The starting design is an 80-residue minibinder with three helices, and it finds no well-defined position on its target, large ribosomal subunit protein bL9 from Candidatus Uhrbacteria. All structures and binding effects here come from computation, not measurement.

Target: MKVILLKDVKGKGYKGAVVDVSDGYAQNFLFPQALGVPATKEALLKMQAQEKRVERELVKVDDQARRAVAELDGTTLTLAVKANDDGTLYAAVSEKDVVKAAQEQGVKLKPKRVVFSAPIKEIGSFLVVAEFPGGYEAEFSIIVEAK

Starting design: QENYEELVEIFLSSQGISEELREKYEALQREKEEFRRMGPSSEERRRFEEEYENKMFRLLQEIIQYRRERREEVREELRQ

Computed backbone of the complex, before any changes:
């Protein structure tokens, strides 16, 4: 019978492969251990629909990353945060703070991470990098101000 | 979800994928296994894993592009 593998199975195939195995192997080994499901018409259609959904999402992710880099690389964002009298912050600047500030400037920022060379705990101007899926990066300045 | 290696596996299991693309995936897996055997530092592991994920994202883009081009080639052949 044909089976869609849910995990890598040594000697049979990779996760997601459609393989032809004996009925006994499927029923007594693969199915009870959740290592595969029957490759029915419905299962194959569900797999194709998942593939199309992934294709659309990947295009969307790539497009968003390219746009964010084009809009943000070499620019400056301003963050207003609470600080002590000497300019020390109560909490270090977070990735969420940076994403929010970008969004307020009309930049939809969905990075894999925002990289700080050191924790930002004081008012000032700092260089940060937003990293995106596929190796896209935007390097930009943040200006941290007292509110 | 954003597990690009898992997505590459799903797409490579589909019919009509070139042997070249499958070999690229297997080469990346061998590189990862070799790197892990070298006993890298925590920082070296983190950098490698980030680059590996980026390479998987790029491989996934190649696979999707190949599938689009193959569909268009079949469509053109049928117009004859």
């Amino acid at each position: 019978m044909k089976v869609i593998l849910l995990k890598d199975v040594k000697g049979k195939g990779y996760k997601g492969a459609v393989v032809d195995v004996s009925d006994g192997y499927a029923q007594n080994f693969l199915f009870p251990q959740a290592l595969g499901v029957p490759a029915t018409k419905e299962a194959l259609l569900k797999m194709q629909a998942q593939e199309k959904r992934v294709e659309r999402e990947l295009v969307k992710v790539d497009d968003q990353a390219r746009r964010a880099v084009a809009e943000l690389d070499g620019t400056t964002l301003t963050l207003a945060v609470k600080a002590n009298d000497d300019g020390t912050l109560y909490a270090a600047v977070s990735e969420k703070d940076v994403v929010k500030a970008a969004q307020e400037q009309g930049v939809k920022l969905k990075p894999k991470r925002v990289v700080f060379s050191a924790p930002i705990k004081e008012i000032g101007s700092f260089l940060v990098v937003a990293e995106f899926p596929g190796g896209y990066e935007a390097e930009f300045s943040i200006i941290v101000e007292a509110k | 979800q954003e597990n690009y290696e898992e997505l590459v596996e799903i797409f490579l299991s589909s019919q009509g994928i070139s042997e070249e693309l499958r070999e690229k995936y297997e080469a990346l897996q061998r590189e990862k296994e070799e790197f892990r055997r070298m006993g890298p530092s925590s920082e070296e592991r983190r950098r490698f894993e980030e680059e590996y994920e980026n390479k998987m994202f790029r491989l996934l883009q190649e696979i999707i592009q190949y599938r689009r081009e193959r569909r268009e080639e079949v469509r053109e052949e049928l117009r004859q």

Mutations are always in the binder, and each step modifies the running best.

## Step 1

The first helix takes glutamate in place of Leu7, alanine in place of Ile10 and histidine in place of Ser13, none with known contacts. What is the consequence for binding?

Prediction: Reduced binding. The variant also lacks a reliable pose, so contacts cannot explain the loss. The start remains the running best.

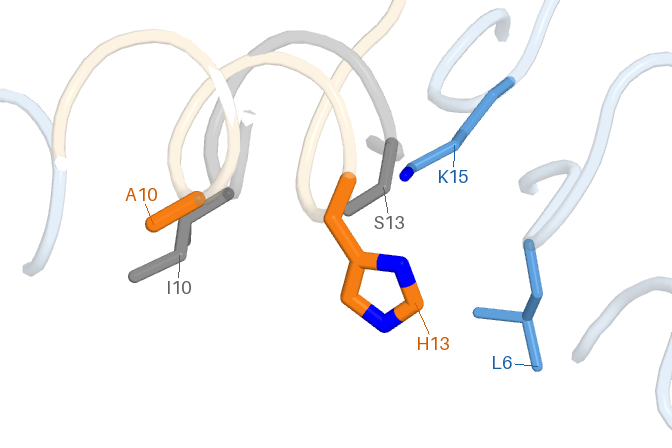
His13 and Ala10 near target Leu6 and Lys15, with the old binder overlaid, old side chains gray, new ones orange and target residues blue. These views use one predicted model apiece and draw its polar contacts as dashes; some don't hold up in repeat predictions, and the text doesn't count them.

## Step 2

With glutamine in place of Leu7 and valine in place of Ile64 (third helix), neither previously placed against the target, does the binder hold more tightly?

Prediction: Seemingly yes, and both mutations are kept. A pose emerges, with Gln7 against target Val54 and Val64 against target Glu55 and Leu58. The smaller valine may fit this helical face better, though neither mutation is tested alone.

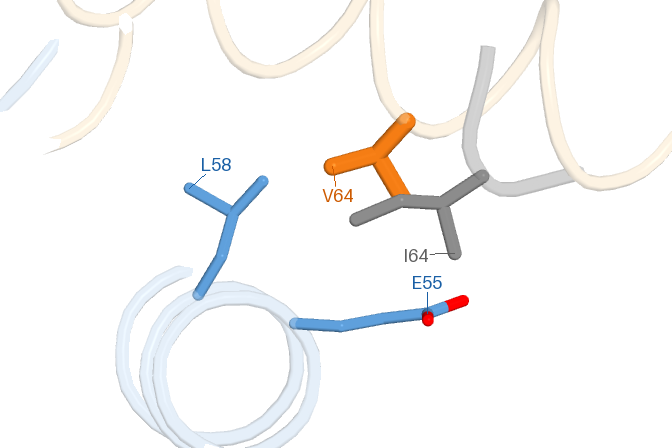
Valine in place of Ile64, with target Glu55 and Leu58.

## Step 3

Next come methionine in place of Glu9, which grazes target Lys15, and aspartate in place of Gln15, a loop residue resting on target Val18. How does binding compare?

Prediction: It matches the running best, which stays. Neither new residue keeps a steady contact, suggesting that the old contacts contribute little.

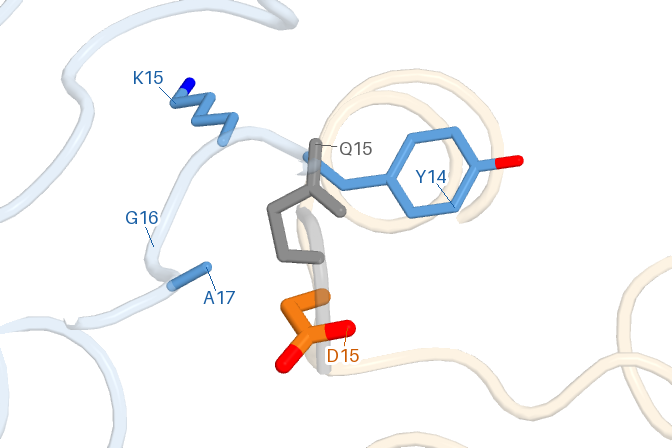
Aspartate in place of Gln15, old binder overlaid, with target Tyr14 through Ala17.

## Step 4

The third helix takes arginine in place of Glu50, which salt-bridges target Arg113, and lysine in place of Gln61, which touches target Leu58 and hydrogen-bonds to target Asp62. What happens to binding?

Prediction: Greatly enhanced binding, giving a new running best with a shifted pose. Lys61 still touches Leu58, salt-bridges Asp62 and hydrogen-bonds to target Tyr136. Arg50 makes a backbone hydrogen bond with target Lys112 and lies against Arg113 despite their like charges. Binder Phe57 also reaches Asp62, and binder Glu26 hydrogen-bonds to target Tyr14. The new charge pair plausibly helps, but the mutations share the credit.

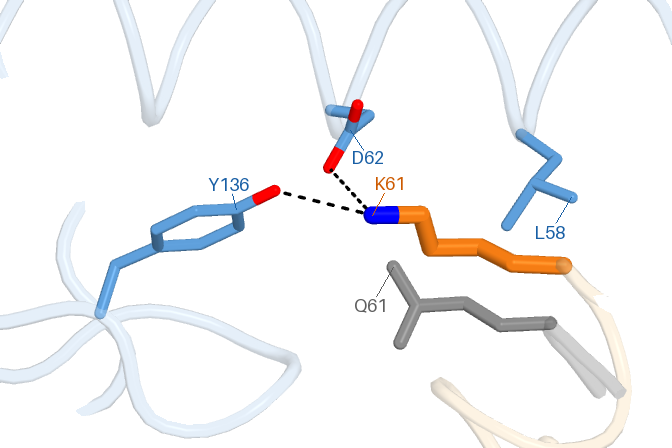
Lysine in place of Gln61, with target Leu58, Asp62 and Tyr136.

## Step 5

This variant has leucine in place of Glu2, which has no steady contact; leucine in place of Phe11, against target Glu51 and Val54; and phenylalanine in place of Tyr25 (second helix), against target Tyr14. Is its grip tighter?

Prediction: Seemingly yes, and all three are carried forward. Leu11 keeps both contacts and adds target Glu55, Leu2 brushes target Gln50, and Phe25 loses contact. Binder Ile10 gains target Val54 as binder Leu60 leaves it, and binder Glu53 salt-bridges target Lys112. Leucine may let the first helix settle more snugly.

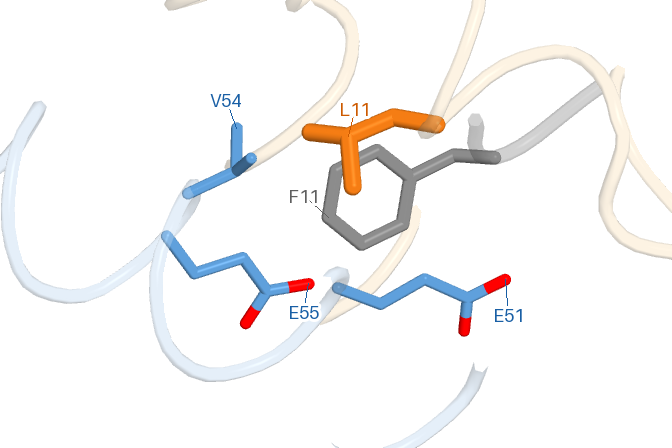
Leucine in place of Phe11, with target Glu51, Val54 and Glu55.

## Step 6

The third helix takes threonine in place of Phe57, phenylalanine in place of Leu60 and glutamine in place of Arg67. Phe57 nestles among target Leu58, Val61, Asp62, Pro133 and Gly134; Leu60 touches target Leu58; Arg67 salt-bridges target Glu51 and Glu55. How does the variant compare?

Prediction: It binds far more weakly, loses its defined pose and is dropped. Threonine probably cannot fill the ring's space, but added bulk at 60 and lost charge at 67 may also matter.

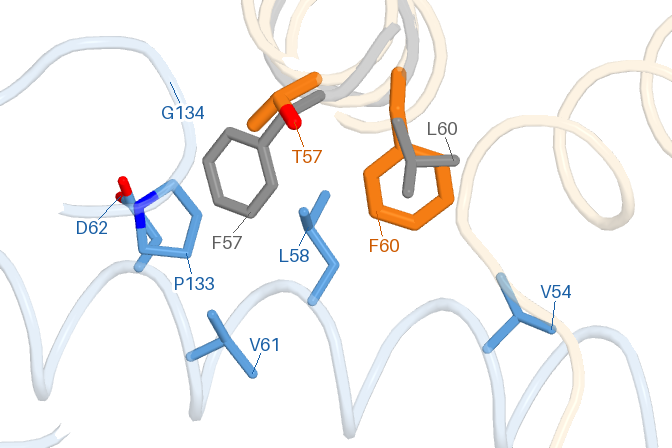
Thr57 and Phe60 overlaid on the earlier pose, near target Leu58, Val61 and Pro133.

## Step 7

Consider arginine in place of Lys61, which engages target Leu58, Asp62 and Tyr136, and proline in place of Arg67, partner of target Glu51 and Glu55. What follows for binding?

Prediction: Reduced binding, so neither is kept. Arg61 preserves the salt bridge and hydrogen bond, though it fits less closely against Asp62. Pro67 makes no steady contact, and binder Arg71 loses its bridge to Glu55. Proline is the likelier cause, since it removes a charge and disrupts helices.

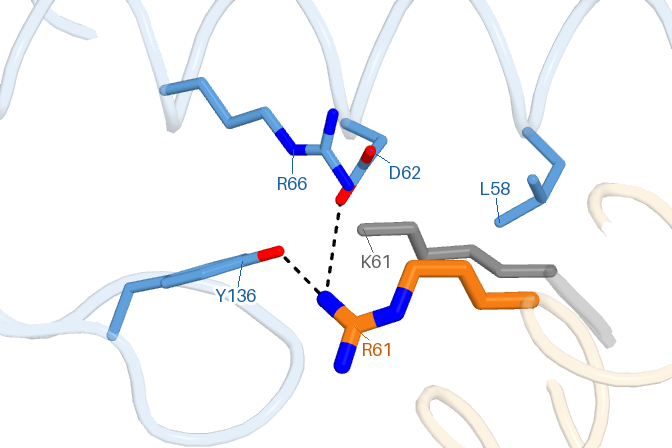
Arginine in place of Lys61, with target Leu58, Asp62, Arg66 and Tyr136.

## Step 8

Here the mutations are lysine in place of Arg22, against target Tyr14; phenylalanine in place of Arg68, skimming target Val59; and glutamine in place of Val74, without steady contact. Does the hold tighten?

Prediction: Seemingly not; it stays similar, and the running best stands. Lys22 only grazes Tyr14 and the others make no lasting contact, so these positions appear peripheral.

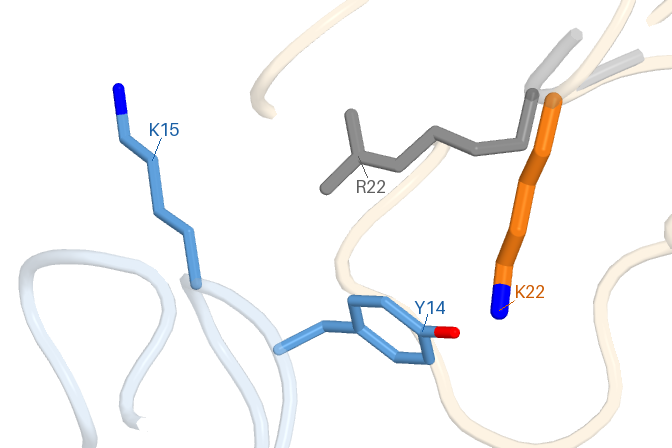
Lysine in place of Arg22, with target Tyr14 and Lys15.

## Step 9

Methionine in place of Glu9, near target Lys15, returns alongside glutamine in place of Met38, a second-helix residue off the interface. How does binding compare?

Prediction: It is about the same, and neither is kept. Neither engages the target, again suggesting that Glu9 matters little.

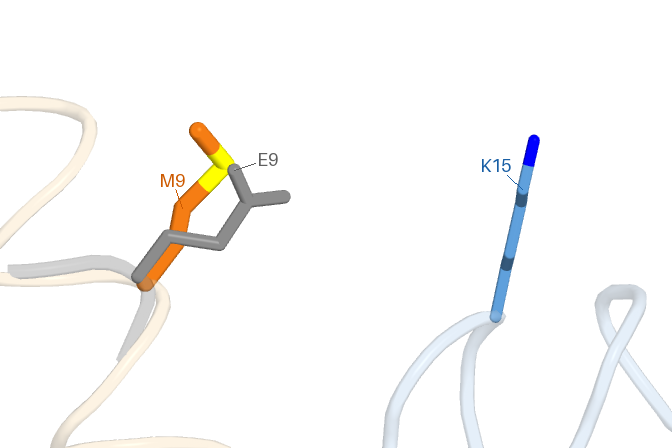
Methionine in place of Glu9, with target Lys15.

## Step 10

The second helix takes aspartate in place of Glu26, now just brushing target Tyr14, and arginine in place of Gln29, which has no steady partner. What is the effect?

Prediction: Essentially unaltered binding, so the running best stays. Asp26 still brushes Tyr14 and Arg29 finds no partner, probably leaving the interface undisturbed.

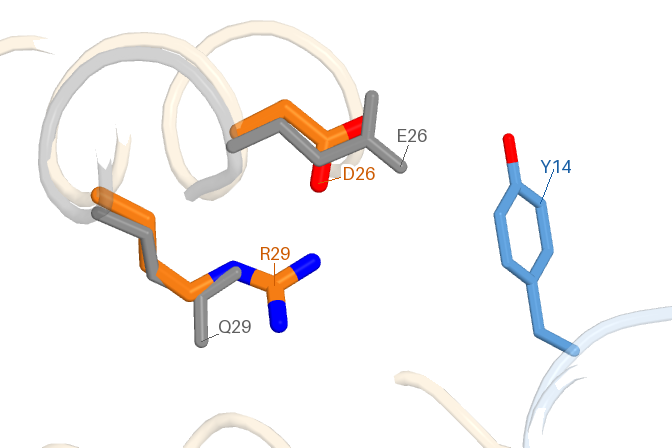
Asp26 and Arg29 in place of Glu26 and Gln29, with target Tyr14.

## Step 11

With tryptophan in place of Tyr4, a first-helix residue against target Pro133, and tyrosine in place of Gln15, now without steady contact, does the binder hold more tightly?

Prediction: Seemingly not; its grip loosens sharply, and the variant is dropped. Trp4 meets target Val61 instead, while Tyr15 stays free. New contacts form elsewhere, but binder Leu11 loses target Glu55 and binder Arg58 no longer rests against target Gly134. The larger ring may push the helices out of register.

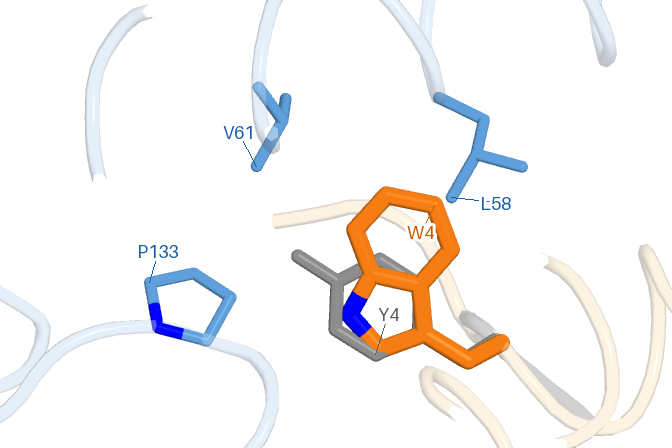
Tryptophan in place of Tyr4, with target Leu58, Val61 and Pro133.

## Step 12

Aspartate in place of Glu26, beside target Tyr14, now accompanies alanine in place of Glu72, off the interface in the third helix. How does this variant compare?

Prediction: It binds much like the running best, which stays. Asp26 grazes Tyr14, Ala72 remains free and binder Arg67 settles against target Glu55. Neither glutamate seems important.

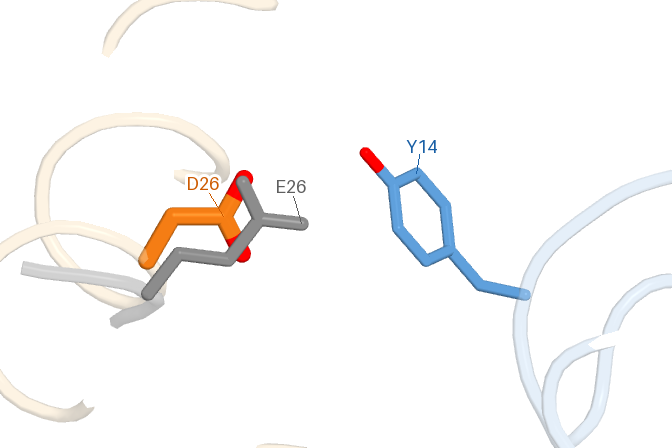
Aspartate in place of Glu26, with target Tyr14.

## Step 13

This step puts glutamate in place of Ser13, phenylalanine in place of Arg50 and methionine in place of Arg58. Ser13 and Arg58 hydrogen-bond to the target backbone at Gly16 and Gly134 respectively, while Arg50 meets target Lys112 and Arg113. What happens to binding?

Prediction: Reduced binding, and none is kept. Phe50 retains the backbone bond to Lys112 and adds target Glu131. However, Glu13 loses contact, Met58 touches Gly134 without bonding, and binder Asn54 loses its bond to target Gly135. Lost hydrogen bonds plausibly outweigh the added packing.

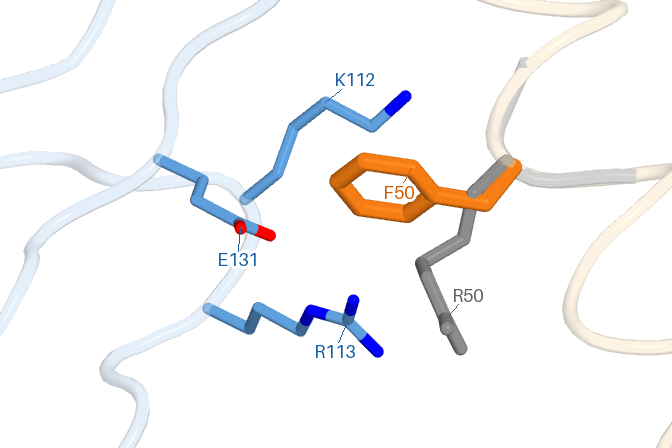
Phenylalanine in place of Arg50, old binder overlaid, with target Lys112, Arg113 and Glu131.

## Step 14

Take lysine in place of Arg58, bonded to target Gly134, and lysine in place of Leu60, against target Leu58. Is the grip tighter?

Prediction: Seemingly not; it is much looser, and the variant is dropped. Lys58 scarcely reaches Gly134. Lys60 touches Leu58 and bonds to the backbone of target Val54, while binder Leu11 loses target Glu51 and Glu55. A charge in this hydrophobic patch probably costs, as may the missing arginine bond.

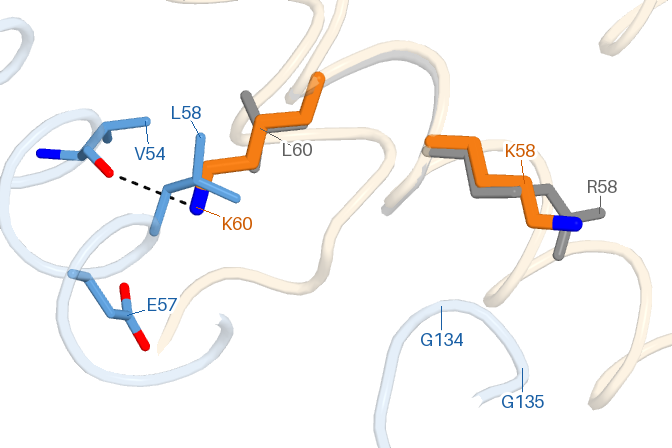
Lysines in place of Leu60 and Arg58, with target Val54, Leu58 and Gly134.

## Step 15

The mutations are glutamine in place of Glu9, near target Lys15; histidine in place of Phe57, between the target's helix and Pro133 loop; and leucine in place of Arg71, which salt-bridges target Glu55. How does binding compare?

Prediction: It is far weaker, with no reliable pose, so the running best stands. As in step 6, both Phe57 and a salt-bridging arginine are gone. Polar histidine may suit the hydrophobic site poorly, but the two losses cannot be separated.

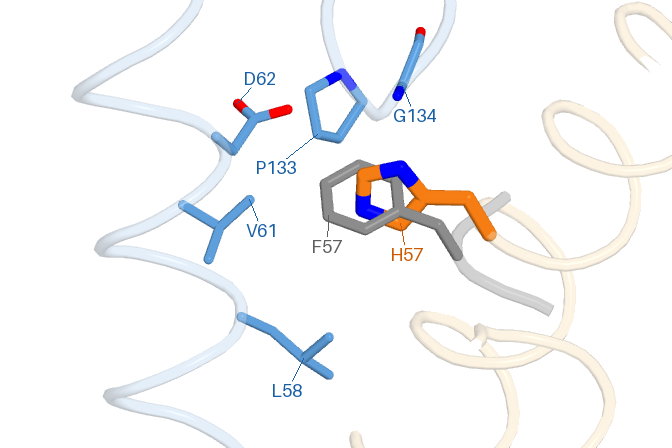
Histidine in place of Phe57, with target Leu58, Val61, Asp62, Pro133 and Gly134.

## Step 16

What results from glycine in place of Ser13, bonded to target Gly16, and lysine in place of Arg22, against target Tyr14?

Prediction: Essentially unaltered binding, and neither is kept. Lys22 maintains the Tyr14 contact, and Gly13 forms a backbone-to-backbone hydrogen bond with target Val18, perhaps compensating for the serine's bond.

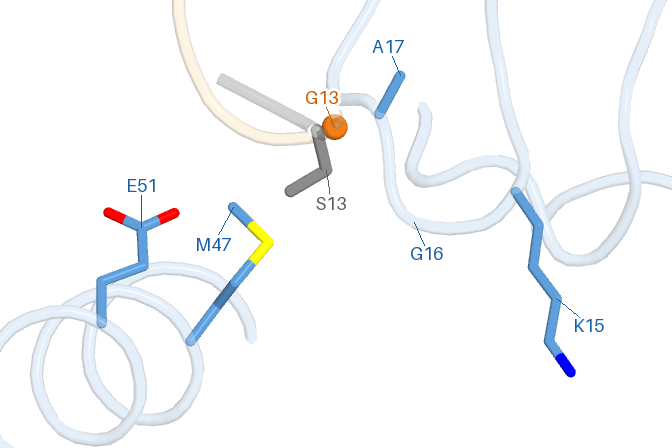
Glycine in place of Ser13, with target Lys15, Gly16 and Ala17.

## Step 17

Does valine in place of Ile10, against target Gln50, Glu51 and Val54, with glutamine in place of Glu26, brushing target Tyr14, tighten the hold?

Prediction: Seemingly not; it stays similar, as does the running best. Both retain their contacts, although binder Leu11 loses target Glu55. A smaller branched side chain apparently suffices at 10.

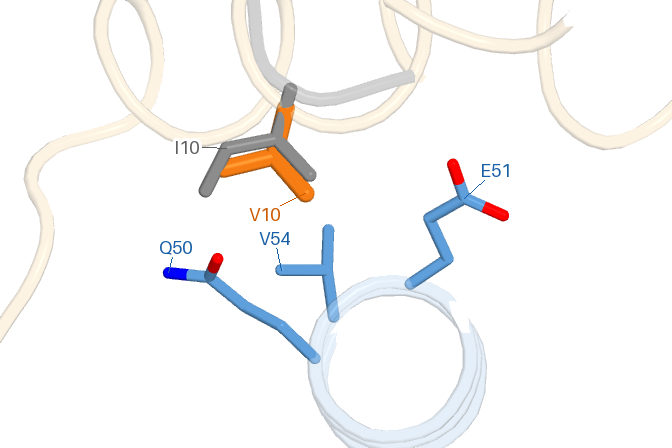
Valine in place of Ile10, with target Gln50, Glu51 and Val54.

## Step 18

With histidine in place of Glu19, off the interface in the second helix, and lysine in place of Arg68, skimming target Val59, how does binding compare?

Prediction: It is about the same, and neither is kept. Neither holds a steady contact, and minor packing shifts at binder Arg58 and Arg67 appear inconsequential.

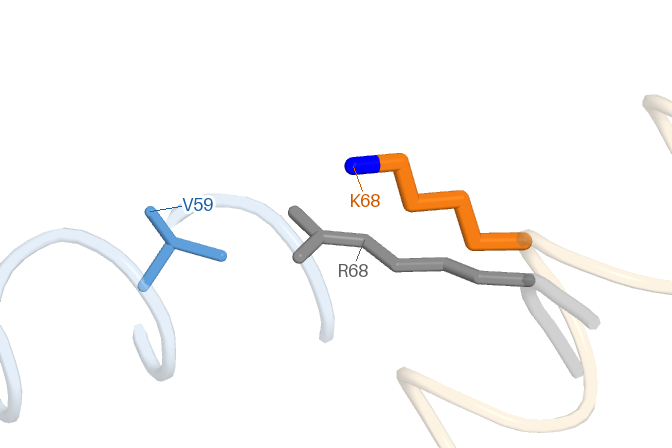
Lysine in place of Arg68, with target Val59.

## What the target wants

The overall best comes from step 5, combining the mutations of steps 2, 4 and 5. It has a well-defined interface and is predicted to bind far better than the start.

Final design: QLNYEEQVEILLSSQGISEELREKFEALQREKEEFRRMGPSSEERRRFEREYENKMFRLLKEIVQYRRERREEVREELRQ

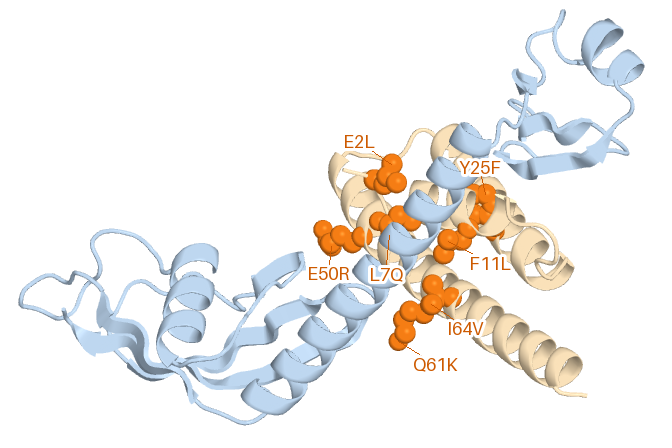
The final complex, target pale blue and binder pale orange, with side chains that differ from the start as orange spheres.

The predictions favor a hydrophobic center with charged edges, though most evidence comes from combined mutations. Binder Phe57 and Tyr4 supply rings beside target Pro133, while aliphatic side chains at binder positions 10, 11, 60 and 64 cover the target helix around Val54 and Leu58, joined by Gln7.

Around this center, they favor positive charge at binder 61 for target Asp62, and at binder 67 and 71 for target Glu51 and Glu55. Binder Arg50 and Glu53 engage target Lys112, while binder Asn54 and Arg58 hydrogen-bond to the backbone of the target's Gly134 loop. Binder position 13 accepts serine or glycine, and positions 9, 22, 26 and 68 tolerate the changes tried.

The predictions argue against smaller or polar residues at binder 57, tryptophan at 4, charge or extra bulk at 60, proline at 67, and giving up the arginines at 58, 67 and 71.